A minibinder on the DUF4189 domain-containing protein

The surface covered here is a mixed one: a long loop rich in nonpolar residues, flanked by helix faces and one strand edge, with acidic and basic side chains around its rim. It belongs to the DUF4189 domain-containing protein, and the binder is a 63-residue bundle of short helices. The structures and outcomes below are computed by a structural model; they are plausible, but nobody has tested them in the laboratory.

Target sequence: MKCPIVTHDIKLNLKNRDWAFKNVGYGPANPEVEDTEFWNKRAEEWATSVDNAKTMRCGNCSAFIQTPEMMDCIVSGIQGEESNDETYANEVVDSAELGYCELFEFKCAADRTCSAWLVGGPITKPLTTAQKQMLIMAKFENGNKESEDYEED

Starting binder sequence: QNEEEFLRLRELRKHGIDFEEFRKIIRKIFKNPEKRKKFFKANKEFLKKESFSGFISELMKLQ

Predicted structure:
């Protein structure tokens, strides 16, 4: 798998992250510090309790990718920036528990959340060959005319 | 766990979209304040009933 561009382009990653802060409520800014206003707003948006809202984080979102190949992409991108070494890159990844957000295309901290949270994550294993085959068959059957995006002439 | 990811991707395919299209739909919804409110209502029902197919159907009406 080719790495997402944002794993090796810090300016694009920060642009996408800023967009997420502004537009989908990515946050809180420091998950280790109580941010009562942030969580009250999130609980209101989701019409649920603050305690329940706090259980919904990037780290368990189904758009949050932490497969081995994706983590290699993230680590290698950090290593390539300004002569950072692998030890530093791994410390950054581990401290924030980074993963790739497929919805908004940036490197996310697992303890943050956003308004578009999706149940069923994180994604830590690649799909099996059988699962990939079943998805191809479903796309072919239901969206034959719309499935041409993959093989554009 | 990849089983839940698989089931969601399969439901997207049944609605004729892939994840890239789903991402674009979500981004467009969040640029519009009225659509944001409807997204939160649909998401609440999705979480309560865990009906991803119904969730996708509601989101596609917001386009």
């Amino acid at each position: 798998m080719k790495c997402p561009i944002v794993t090796h382009d810090i300016k694009l990653n920060l642009k996408n992250r800023d967009w997420a802060f502004k537009n989908v409520g990515y946050g809180p800014a420091n998950p280790e510090v109580e941010d009562t206003e942030f969580w009250n707003k999130r609980a209101e948006e989701w019409a649920t309790s603050v305690d329940n809202a706090k259980t919904m984080r990037c780290g368990n979102c189904s758009a949050f990718i932490q497969t081995p190949e994706m983590m290699d992409c993230i680590v290698s991108g950090i290593q390539g920036e300004e002569s950072n070494d692998e030890t530093y890159a791994n410390e950054v990844v581990d401290s924030a528990e980074l993963g790739y957000c497929e919805l908004f295309e940036f490197k996310c901290a697992a303890d943050r959340t956003c308004s578009a949270w999706l149940v069923g994550g994180p994604i830590t294993k690649p799909l099996t060959t059988a699962q990939k085959q079943m998805l191809i068959m479903a796309k072919f059957e239901n969206g034959n005319k719309e499935s041409e995006d993959y093989e554009e002439d | 766990q990849n089983e839940e990811e698989f089931l969601r991707l399969r439901e997207l395919r049944k609605h004729g979209i892939d994840f890239e299209e789903f991402r674009k739909i979500i981004r467009k919804i969040f640029k519009n304040p009225e659509k944001r409110k409807k997204f939160f209502k649909a998401n609440k029902e999705f979480l309560k009933k865990e009906s991803f197919s119904g969730f996708i159907s509601e989101l596609m009406k917001l386009q």

The nonpolar part of the target's surface includes Phe104, Ala116, Trp117, Leu118, Val119, Ile123, Leu127, Met134 and Leu135. Its charged residues include Glu45, Glu102, Glu105, Lys125 and Lys139. The starting binder meets the nonpolar part largely with Phe side chains, and places Arg23 against Glu105.

Each round changes one or two binder residues in the parent sequence, meaning the best design so far. A change is carried forward only if its round yields a new parent sequence.

1. What follows from Arg23 to Glu on helix 2, made together with Phe40 to Ile on helix 3?

Prediction: the pair is expected to hurt badly, and the parent sequence stays. Arg23 packs on target Leu103 and Glu105 and forms a salt bridge with Glu105; Phe40 packs on target Glu45 and Ser115. The model cannot place the variant reliably, so its new contacts are unknown. A likely factor is charge, since Glu23 would face an acidic patch, but Phe40 changes too.

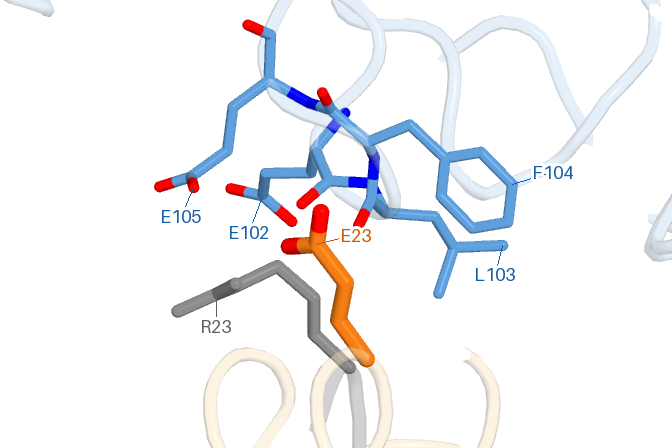
Arg23 to Glu laid onto the earlier pose, with the old side chain gray, the new one orange, and target residues Glu102, Leu103, Phe104 and Glu105 blue. In every panel, a dashed line is a polar contact in that particular model; the text follows the consensus of the predictions, so the two can differ.

2. How does the binder respond to Asn2 to Glu in the leading loop and Phe22 to Leu on helix 2?

Prediction: this combination is expected to hurt, so neither change is kept. Asn2 packs on target Lys125 and its side chain hydrogen-bonds to the backbone of Pro126. Glu2 keeps the packing and gains a salt bridge with Lys125, but loses that hydrogen bond. Phe22 packs on target Leu103, whereas Leu22 has no lasting contact, perhaps because it is smaller and lacks the ring. Arg8 also loses its hydrogen bond to the backbone of Val119.

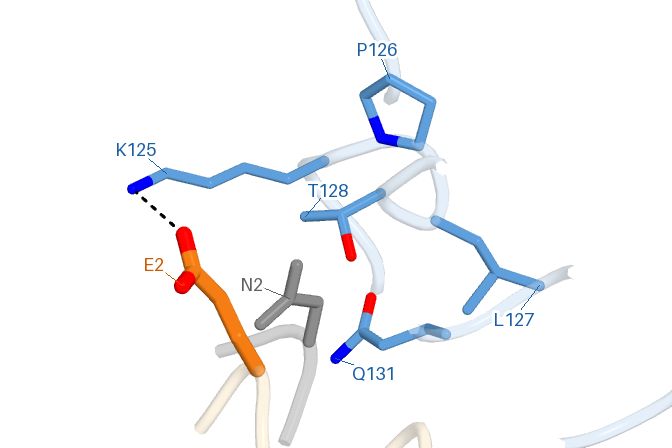
Asn2 to Glu, with target residues Lys125, Pro126, Leu127, Thr128 and Gln131.

3. What do Arg8 to Val and Leu9 to Met do, side by side on helix 1?

Prediction: together they are expected to hurt, and the parent sequence is unchanged. Arg8 packs on target Val119 and hydrogen-bonds to its backbone, while Leu9 packs on target Leu135. The variant's pose is too uncertain to show what replaces these contacts. Val is short and cannot hydrogen-bond through its side chain, which probably matters, though Leu9 to Met may contribute.

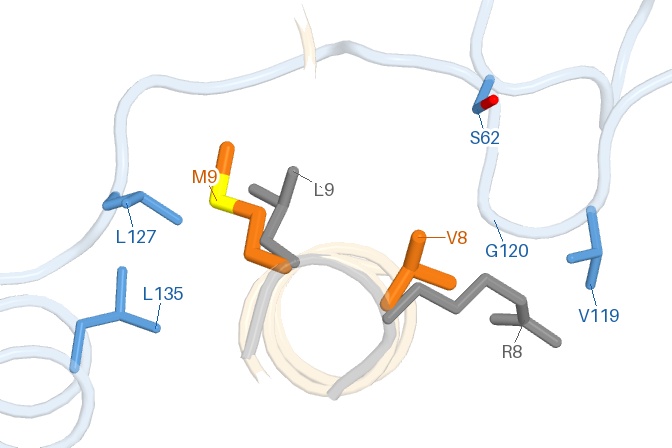
Arg8 to Val and Leu9 to Met, with target residues Ser62, Val119, Gly120, Leu127 and Leu135.

4. What is the effect of Phe6 to Glu on helix 1 with Lys44 to Trp on helix 3?

Prediction: a large loss is expected, and both changes are dropped. Phe6 packs on target Gln131, Met134 and Leu135, and Lys44 packs on target Ala47. With no dependable pose for the variant, its contacts cannot be compared. Putting a charged Glu where a nonpolar ring meets Met134 and Leu135 is a plausible cause, but the round cannot separate it from the bulky Trp44.

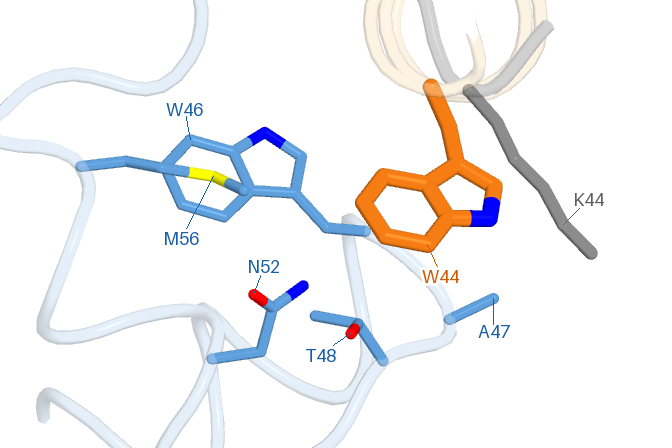
Lys44 to Trp, with target residues Trp46, Ala47, Thr48, Asn52 and Met56.

5. And if Phe6 to Glu is paired instead with Arg8 to Leu, also on helix 1?

Prediction: the pair is expected to hurt severely; the parent sequence holds. At stake are the packing of Phe6 on target Gln131, Met134 and Leu135, and the contacts of Arg8 with target Val119, including a hydrogen bond to its backbone. The variant again lacks a trustworthy pose. Leu8, like Val8 earlier, has no side chain able to form that hydrogen bond, which may add to the cost of Glu6.

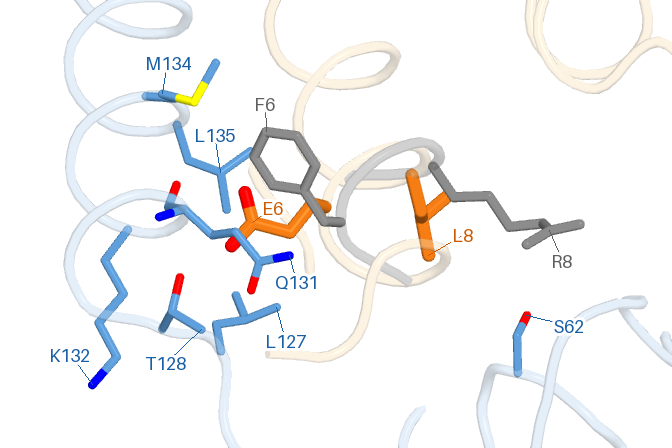
Arg8 to Leu and Phe6 to Glu laid onto the earlier pose, with target residues Ser62, Leu127, Thr128, Gln131, Lys132, Met134 and Leu135.

6. What comes of Asn2 to Ala in the leading loop and Phe39 to Leu on helix 3?

Prediction: binding is expected to suffer, and the changes are not carried forward. Ala2 still packs on target Lys125, but the side-chain hydrogen bond from Asn2 to the backbone of Pro126 is gone. Phe39 packs on target Ala116, and Leu39 has no lasting contact. Ala cannot replace the polar group of Asn, a likely part of the loss. Away from the changes, Arg8 loses its hydrogen bond to the backbone of Val119 and Arg13 its packing on Ala138.

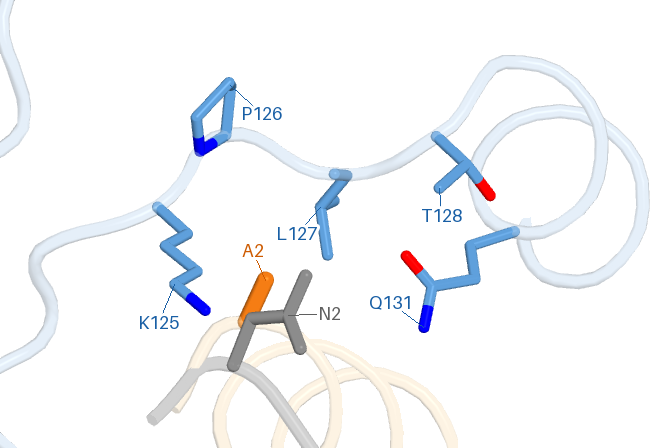
Asn2 to Ala, with target residues Lys125, Pro126, Leu127, Thr128 and Gln131.

7. Can Phe6 to Thr on helix 1 and Phe39 to Tyr on helix 3 be accommodated?

Prediction: they are expected to hurt as a pair, leaving the parent sequence in place. Phe6 covers target Gln131, Met134 and Leu135; Phe39 packs on target Ala116. The replacement contacts cannot be read, because the modelled pose is unreliable. Thr6 is smaller and more polar than Phe, a probable handicap beside Met134 and Leu135. Tyr39 keeps a ring but adds a hydroxyl, and its share of the loss is unknown.

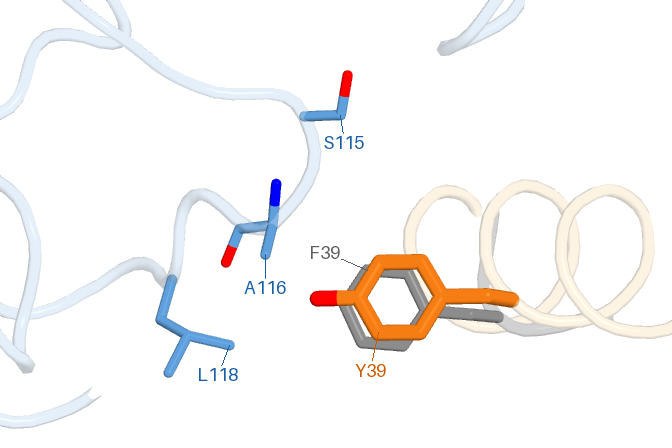
Phe39 to Tyr, with target residues Ser115, Ala116 and Leu118.

8. What if charge changes at both Glu3 to Lys on helix 1 and Phe39 to Glu on helix 3?

Prediction: the two are expected to hurt greatly, and neither survives. Glu3 hydrogen-bonds to target Gln131, while Phe39 packs on target Ala116. No clear pose emerges for the variant. A charged Glu39 is probably a poor substitute for a nonpolar ring against Ala116, but the contribution of Lys3 is not isolated.

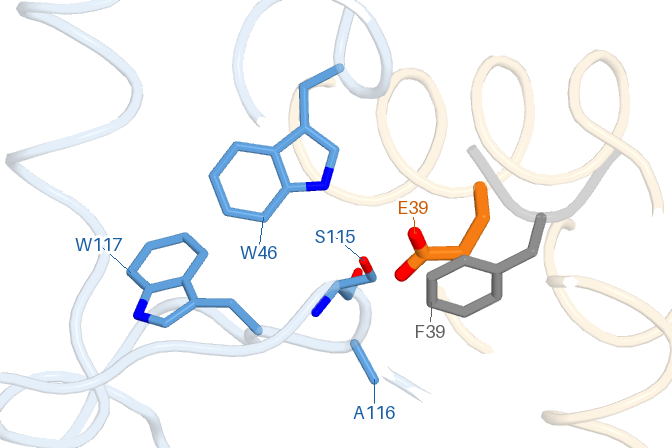
Phe39 to Glu, with target residues Trp46, Ser115, Ala116 and Trp117.

9. What changes with Arg27 to Lys on helix 2 and Leu47 to Thr on helix 3?

Prediction: the pair is expected to help greatly, and both changes enter the parent sequence. Lys27 keeps the packing of Arg27 on target Trp19 and Phe104 and adds a salt bridge with Glu105. Thr47 gives up the packing of Leu47 on Met56 and Trp117 and packs on Val119 instead. Nearby, Lys44 exchanges its packing on Ala47 for a hydrogen bond to that residue's backbone. The added pairing of opposite charges may help, but credit belongs to the pair.

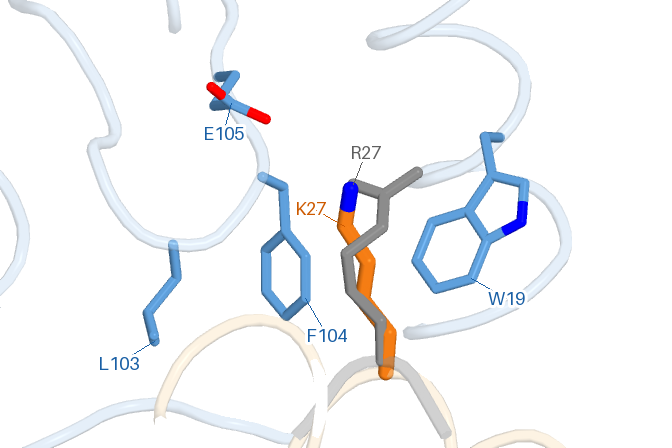
Arg27 to Lys, with target residues Trp19, Leu103, Phe104 and Glu105.

10. How well do branched side chains serve in Phe6 to Ile on helix 1 and Phe30 to Leu on helix 2?

Prediction: poorly, since a large loss is expected and the parent sequence remains. Phe6 packs on target Gln131, Met134 and Leu135, and Phe30 on target Val24, Ser115 and Ala116. The variant's placement is too doubtful to reveal new contacts. Both replacements stay nonpolar but lose an aromatic ring, which suggests that greasiness alone is not enough at one or both sites.

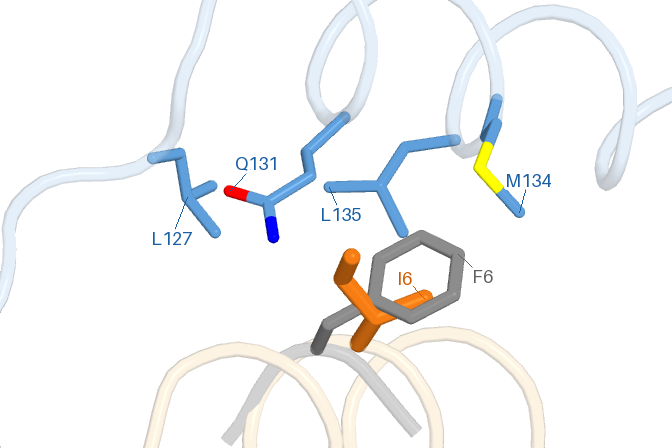
Phe6 to Ile, with target residues Leu127, Gln131, Met134 and Leu135.

11. What does Glu20 to Lys on helix 2 do by itself?

Prediction: it is expected to help, and Lys20 joins the parent sequence. Glu20 has no lasting contact with the target, while Lys20 forms a salt bridge with target Glu148. Gln1 also gains a side-chain hydrogen bond to the backbone of Pro122. With only one change, the gain belongs to Lys20, and the new attraction between opposite charges is its likeliest source.

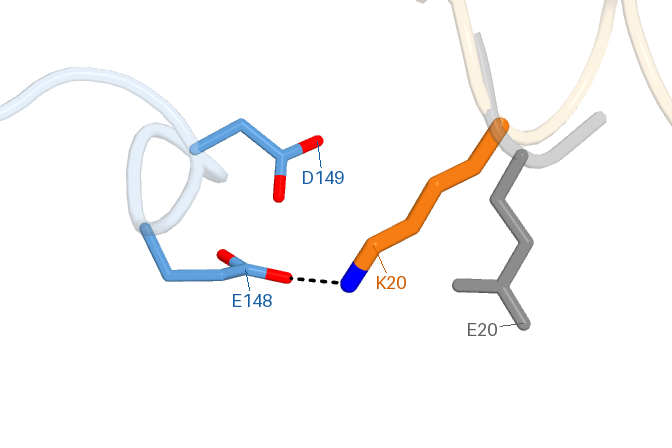
Glu20 to Lys, with target residues Glu148 and Asp149.

12. What results from Lys31 to Ile on helix 2 and Phe40 to Leu on helix 3?

Prediction: the pair is expected to hurt badly, so the parent sequence stands. Lys31 packs on target Trp19, but Ile31 makes only slight contact with Trp19 and Asn23. Phe40 packs on target Glu45, Trp46 and Ser115; Leu40 loses Trp46. The missing ring at position 40 may weaken contact with that Trp. Asn2 gains a hydrogen bond to Gln131 and packing on Pro126, yet these do not offset the loss.

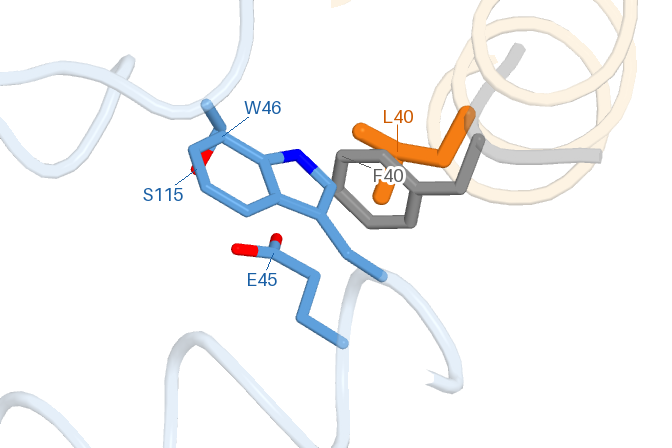
Phe40 to Leu, with target residues Glu45, Trp46 and Ser115.

13. Does Leu fare differently from Ile, in Phe6 to Leu on helix 1 with Phe30 to Leu on helix 2?

Prediction: no, a severe loss is expected here too, and neither change is kept. The contacts at risk are those of Phe6 with target Gln131, Met134 and Leu135, and of Phe30 with target Val24, Ser115 and Ala116. Once more the model gives no dependable pose. Loss of the rings remains a reasonable explanation, although the two positions are again changed together.

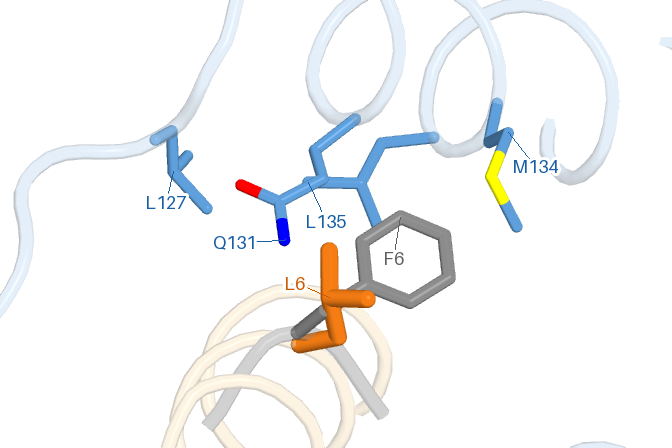
Phe6 to Leu, with target residues Leu127, Gln131, Met134 and Leu135.

14. What happens with Arg8 to His on helix 1 and Asp18 to Asn in the loop before helix 2?

Prediction: the combination is expected to hurt strongly, and the parent sequence is retained. Arg8 now hydrogen-bonds to target Ser62 and to the backbone of Val119; His8 only grazes Ser62. Asp18 touches target Lys139 and Glu146 lightly, and Asn18 makes an equally light contact with Asn142. The whole pose shifts, and Asn2 loses its hydrogen bond to the backbone of Pro126. The shorter reach of His is a likely contributor.

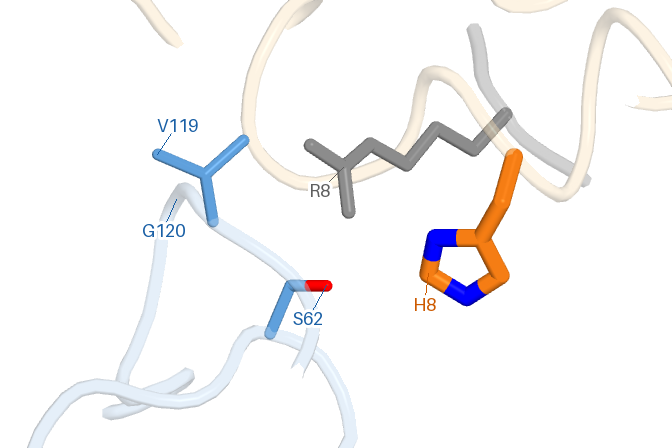
Arg8 to His, with target residues Ser62, Val119 and Gly120.

15. What do two Trp residues bring, through Arg13 to Trp on helix 1 and Phe52 to Trp on helix 4?

Prediction: they are expected to help, and both are carried forward. Arg13 packs on target Ala138 and Lys139 but sits near the like charge of Lys139; Trp13 keeps the packing without that charge. Trp52 makes light contact with target Ser62 and Leu118, where Phe52 has none that lasts. Relief of repulsion at Lys139 is a plausible reason, though the gain is shared. Arg8 loses its hydrogen bond to the backbone of Val119, so that contact is not decisive by itself.

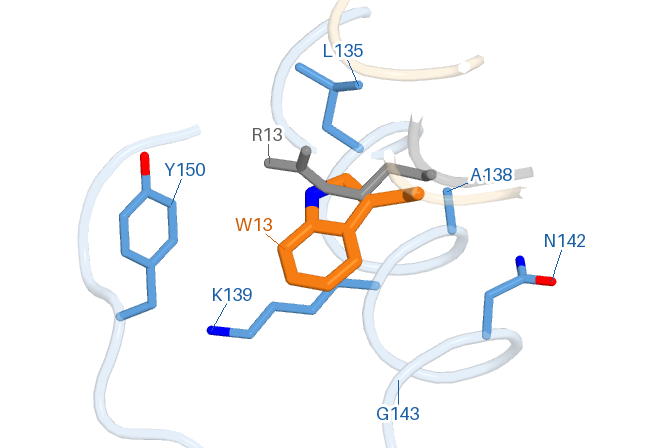
Arg13 to Trp, with target residues Leu135, Ala138, Lys139, Asn142, Gly143 and Tyr150.

16. What is the effect of Asn43 to Arg alone on helix 3?

Prediction: it is expected neither to help nor to hurt noticeably, and the parent sequence keeps Asn43. The Asn43 side chain hydrogen-bonds to the backbone of target Trp117; Arg43 does this and also reaches the backbone of Ser115. Arg36 gains a salt bridge with Glu45, while Lys27 loses its own with Glu105. These opposing shifts may roughly cancel.

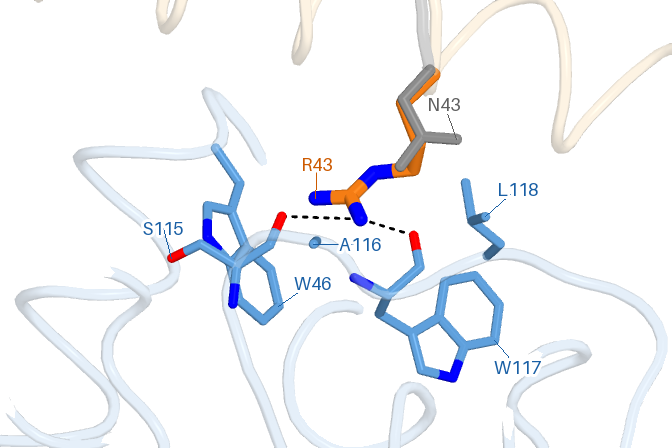
Asn43 to Arg, with target residues Trp46, Ser115, Ala116, Trp117 and Leu118.

17. And with Glu4 to Gly on helix 1 added to Asn43 to Arg?

Prediction: little net effect is expected, so the parent sequence does not change. Glu4 packs on target Gly120, and Gly4, having no side chain, loses that contact. Arg43 hydrogen-bonds to the backbones of Ser115 and Trp117 and packs on Trp117. Gln1 loses its backbone pairing with Thr124 and Lys125. Because Arg43 alone is also neutral, the contact of Glu4 appears to be worth little.

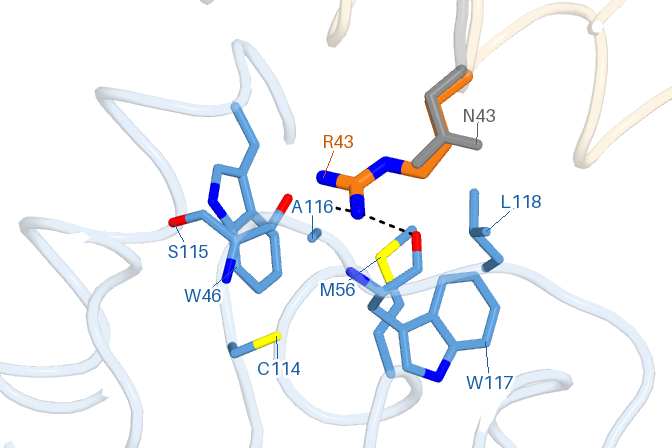
Asn43 to Arg, with target residues Trp46, Met56, Cys114, Ser115, Ala116, Trp117 and Leu118.

18. What if Asn43 to Arg is joined by Glu5 to Phe on helix 1?

Prediction: this pair is expected to hurt severely, and it is set aside. Glu5 packs on target Ile123 and Leu127 despite lying near the like charge of Glu102. Phe5 keeps the packing and removes the repulsion, yet Gln1 loses its backbone pairing with Thr124 and Lys125, and Trp13 its packing on Ala138. Since Arg43 is neutral alone, suspicion falls on Phe5, perhaps because its bulk disturbs neighboring contacts.

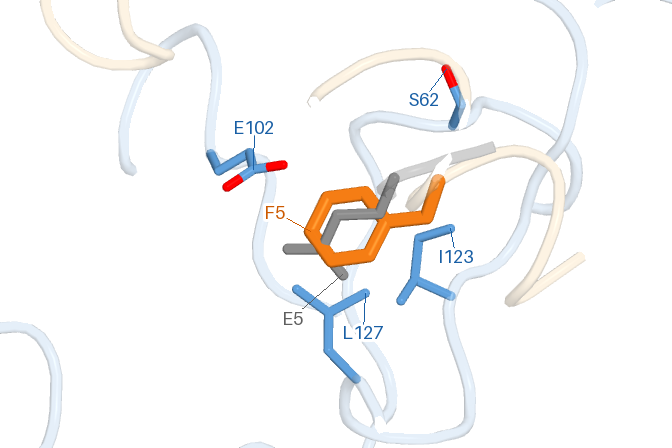
Glu5 to Phe, with target residues Ser62, Glu102, Ile123 and Leu127.

19. Is the result the same for Glu5 to Phe without any other change?

Prediction: yes, Phe5 alone is expected to hurt badly, and the parent sequence keeps Glu5. Packing on target Ile123 and Leu127 again survives, and the nearby like charge is again gone. What disappears is the backbone pairing of Gln1 with Thr124 and Lys125, and the hydrogen bond from Arg8 to Ser62. The bulk of Phe may be responsible, but the contacts do not fully account for so large a loss.

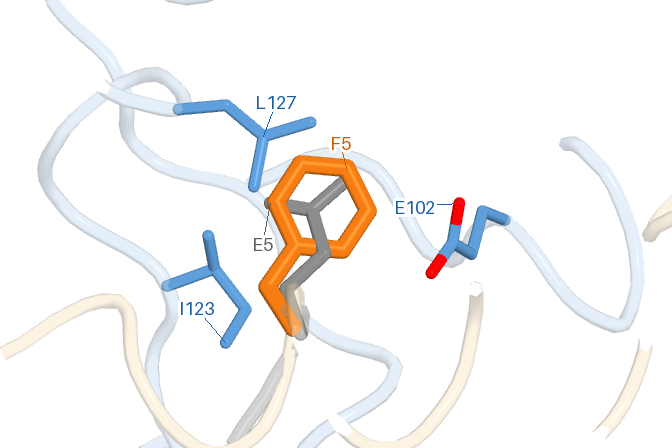
Glu5 to Phe, with target residues Glu102, Ile123 and Leu127.

The best predicted design is therefore the parent sequence from round 15, carrying Arg27 to Lys, Leu47 to Thr, Glu20 to Lys, Arg13 to Trp and Phe52 to Trp. It is expected to be far better than the starting binder.

Final binder sequence: QNEEEFLRLRELWKHGIDFKEFRKIIKKIFKNPEKRKKFFKANKEFTKKESWSGFISELMKLQ

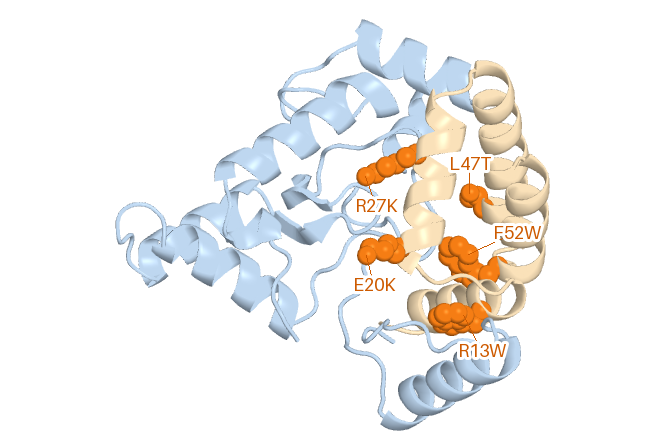
The whole final complex, with the target pale blue, the binder pale orange, and the side chains that differ from the start shown as orange spheres.

What does this target want from a binder? The predictions favor aromatic, nonpolar side chains at the core. Phe6 sits against Gln131, Met134 and Leu135, and every round replacing it, with Glu, Thr, Ile or Leu, is expected to hurt. Phe30, Phe39 and Phe40 follow the same pattern beside Ser115, Ala116 and Trp46, as does Phe22 at Leu103, though all these changes came in pairs.

Around that core, the predictions favor matching charge and reach. Lys20 opposite Glu148 has the clearest support, because it was changed alone. Arg23 and Lys27 suit Glu105, and a long, basic Arg8 suits the area around Ser62, Val119 and Glu102, but the evidence for these is shared with partner changes. Asn2, which can pack on Lys125 and hydrogen-bond to the backbone of Pro126, looks preferable to Glu or Ala. Trp13 suits Ala138 and Lys139, with its credit shared with Trp52.

Some positions are tolerant: Arg43 performs about as well as Asn43, and Gly4 beside it costs little. The main things to avoid are acidic side chains facing Glu102 and Glu105, polar or smaller replacements for the core Phe residues, and Phe at position 5. That last case is a useful caution: keeping the local packing and removing a like charge does not guarantee a better predicted binder.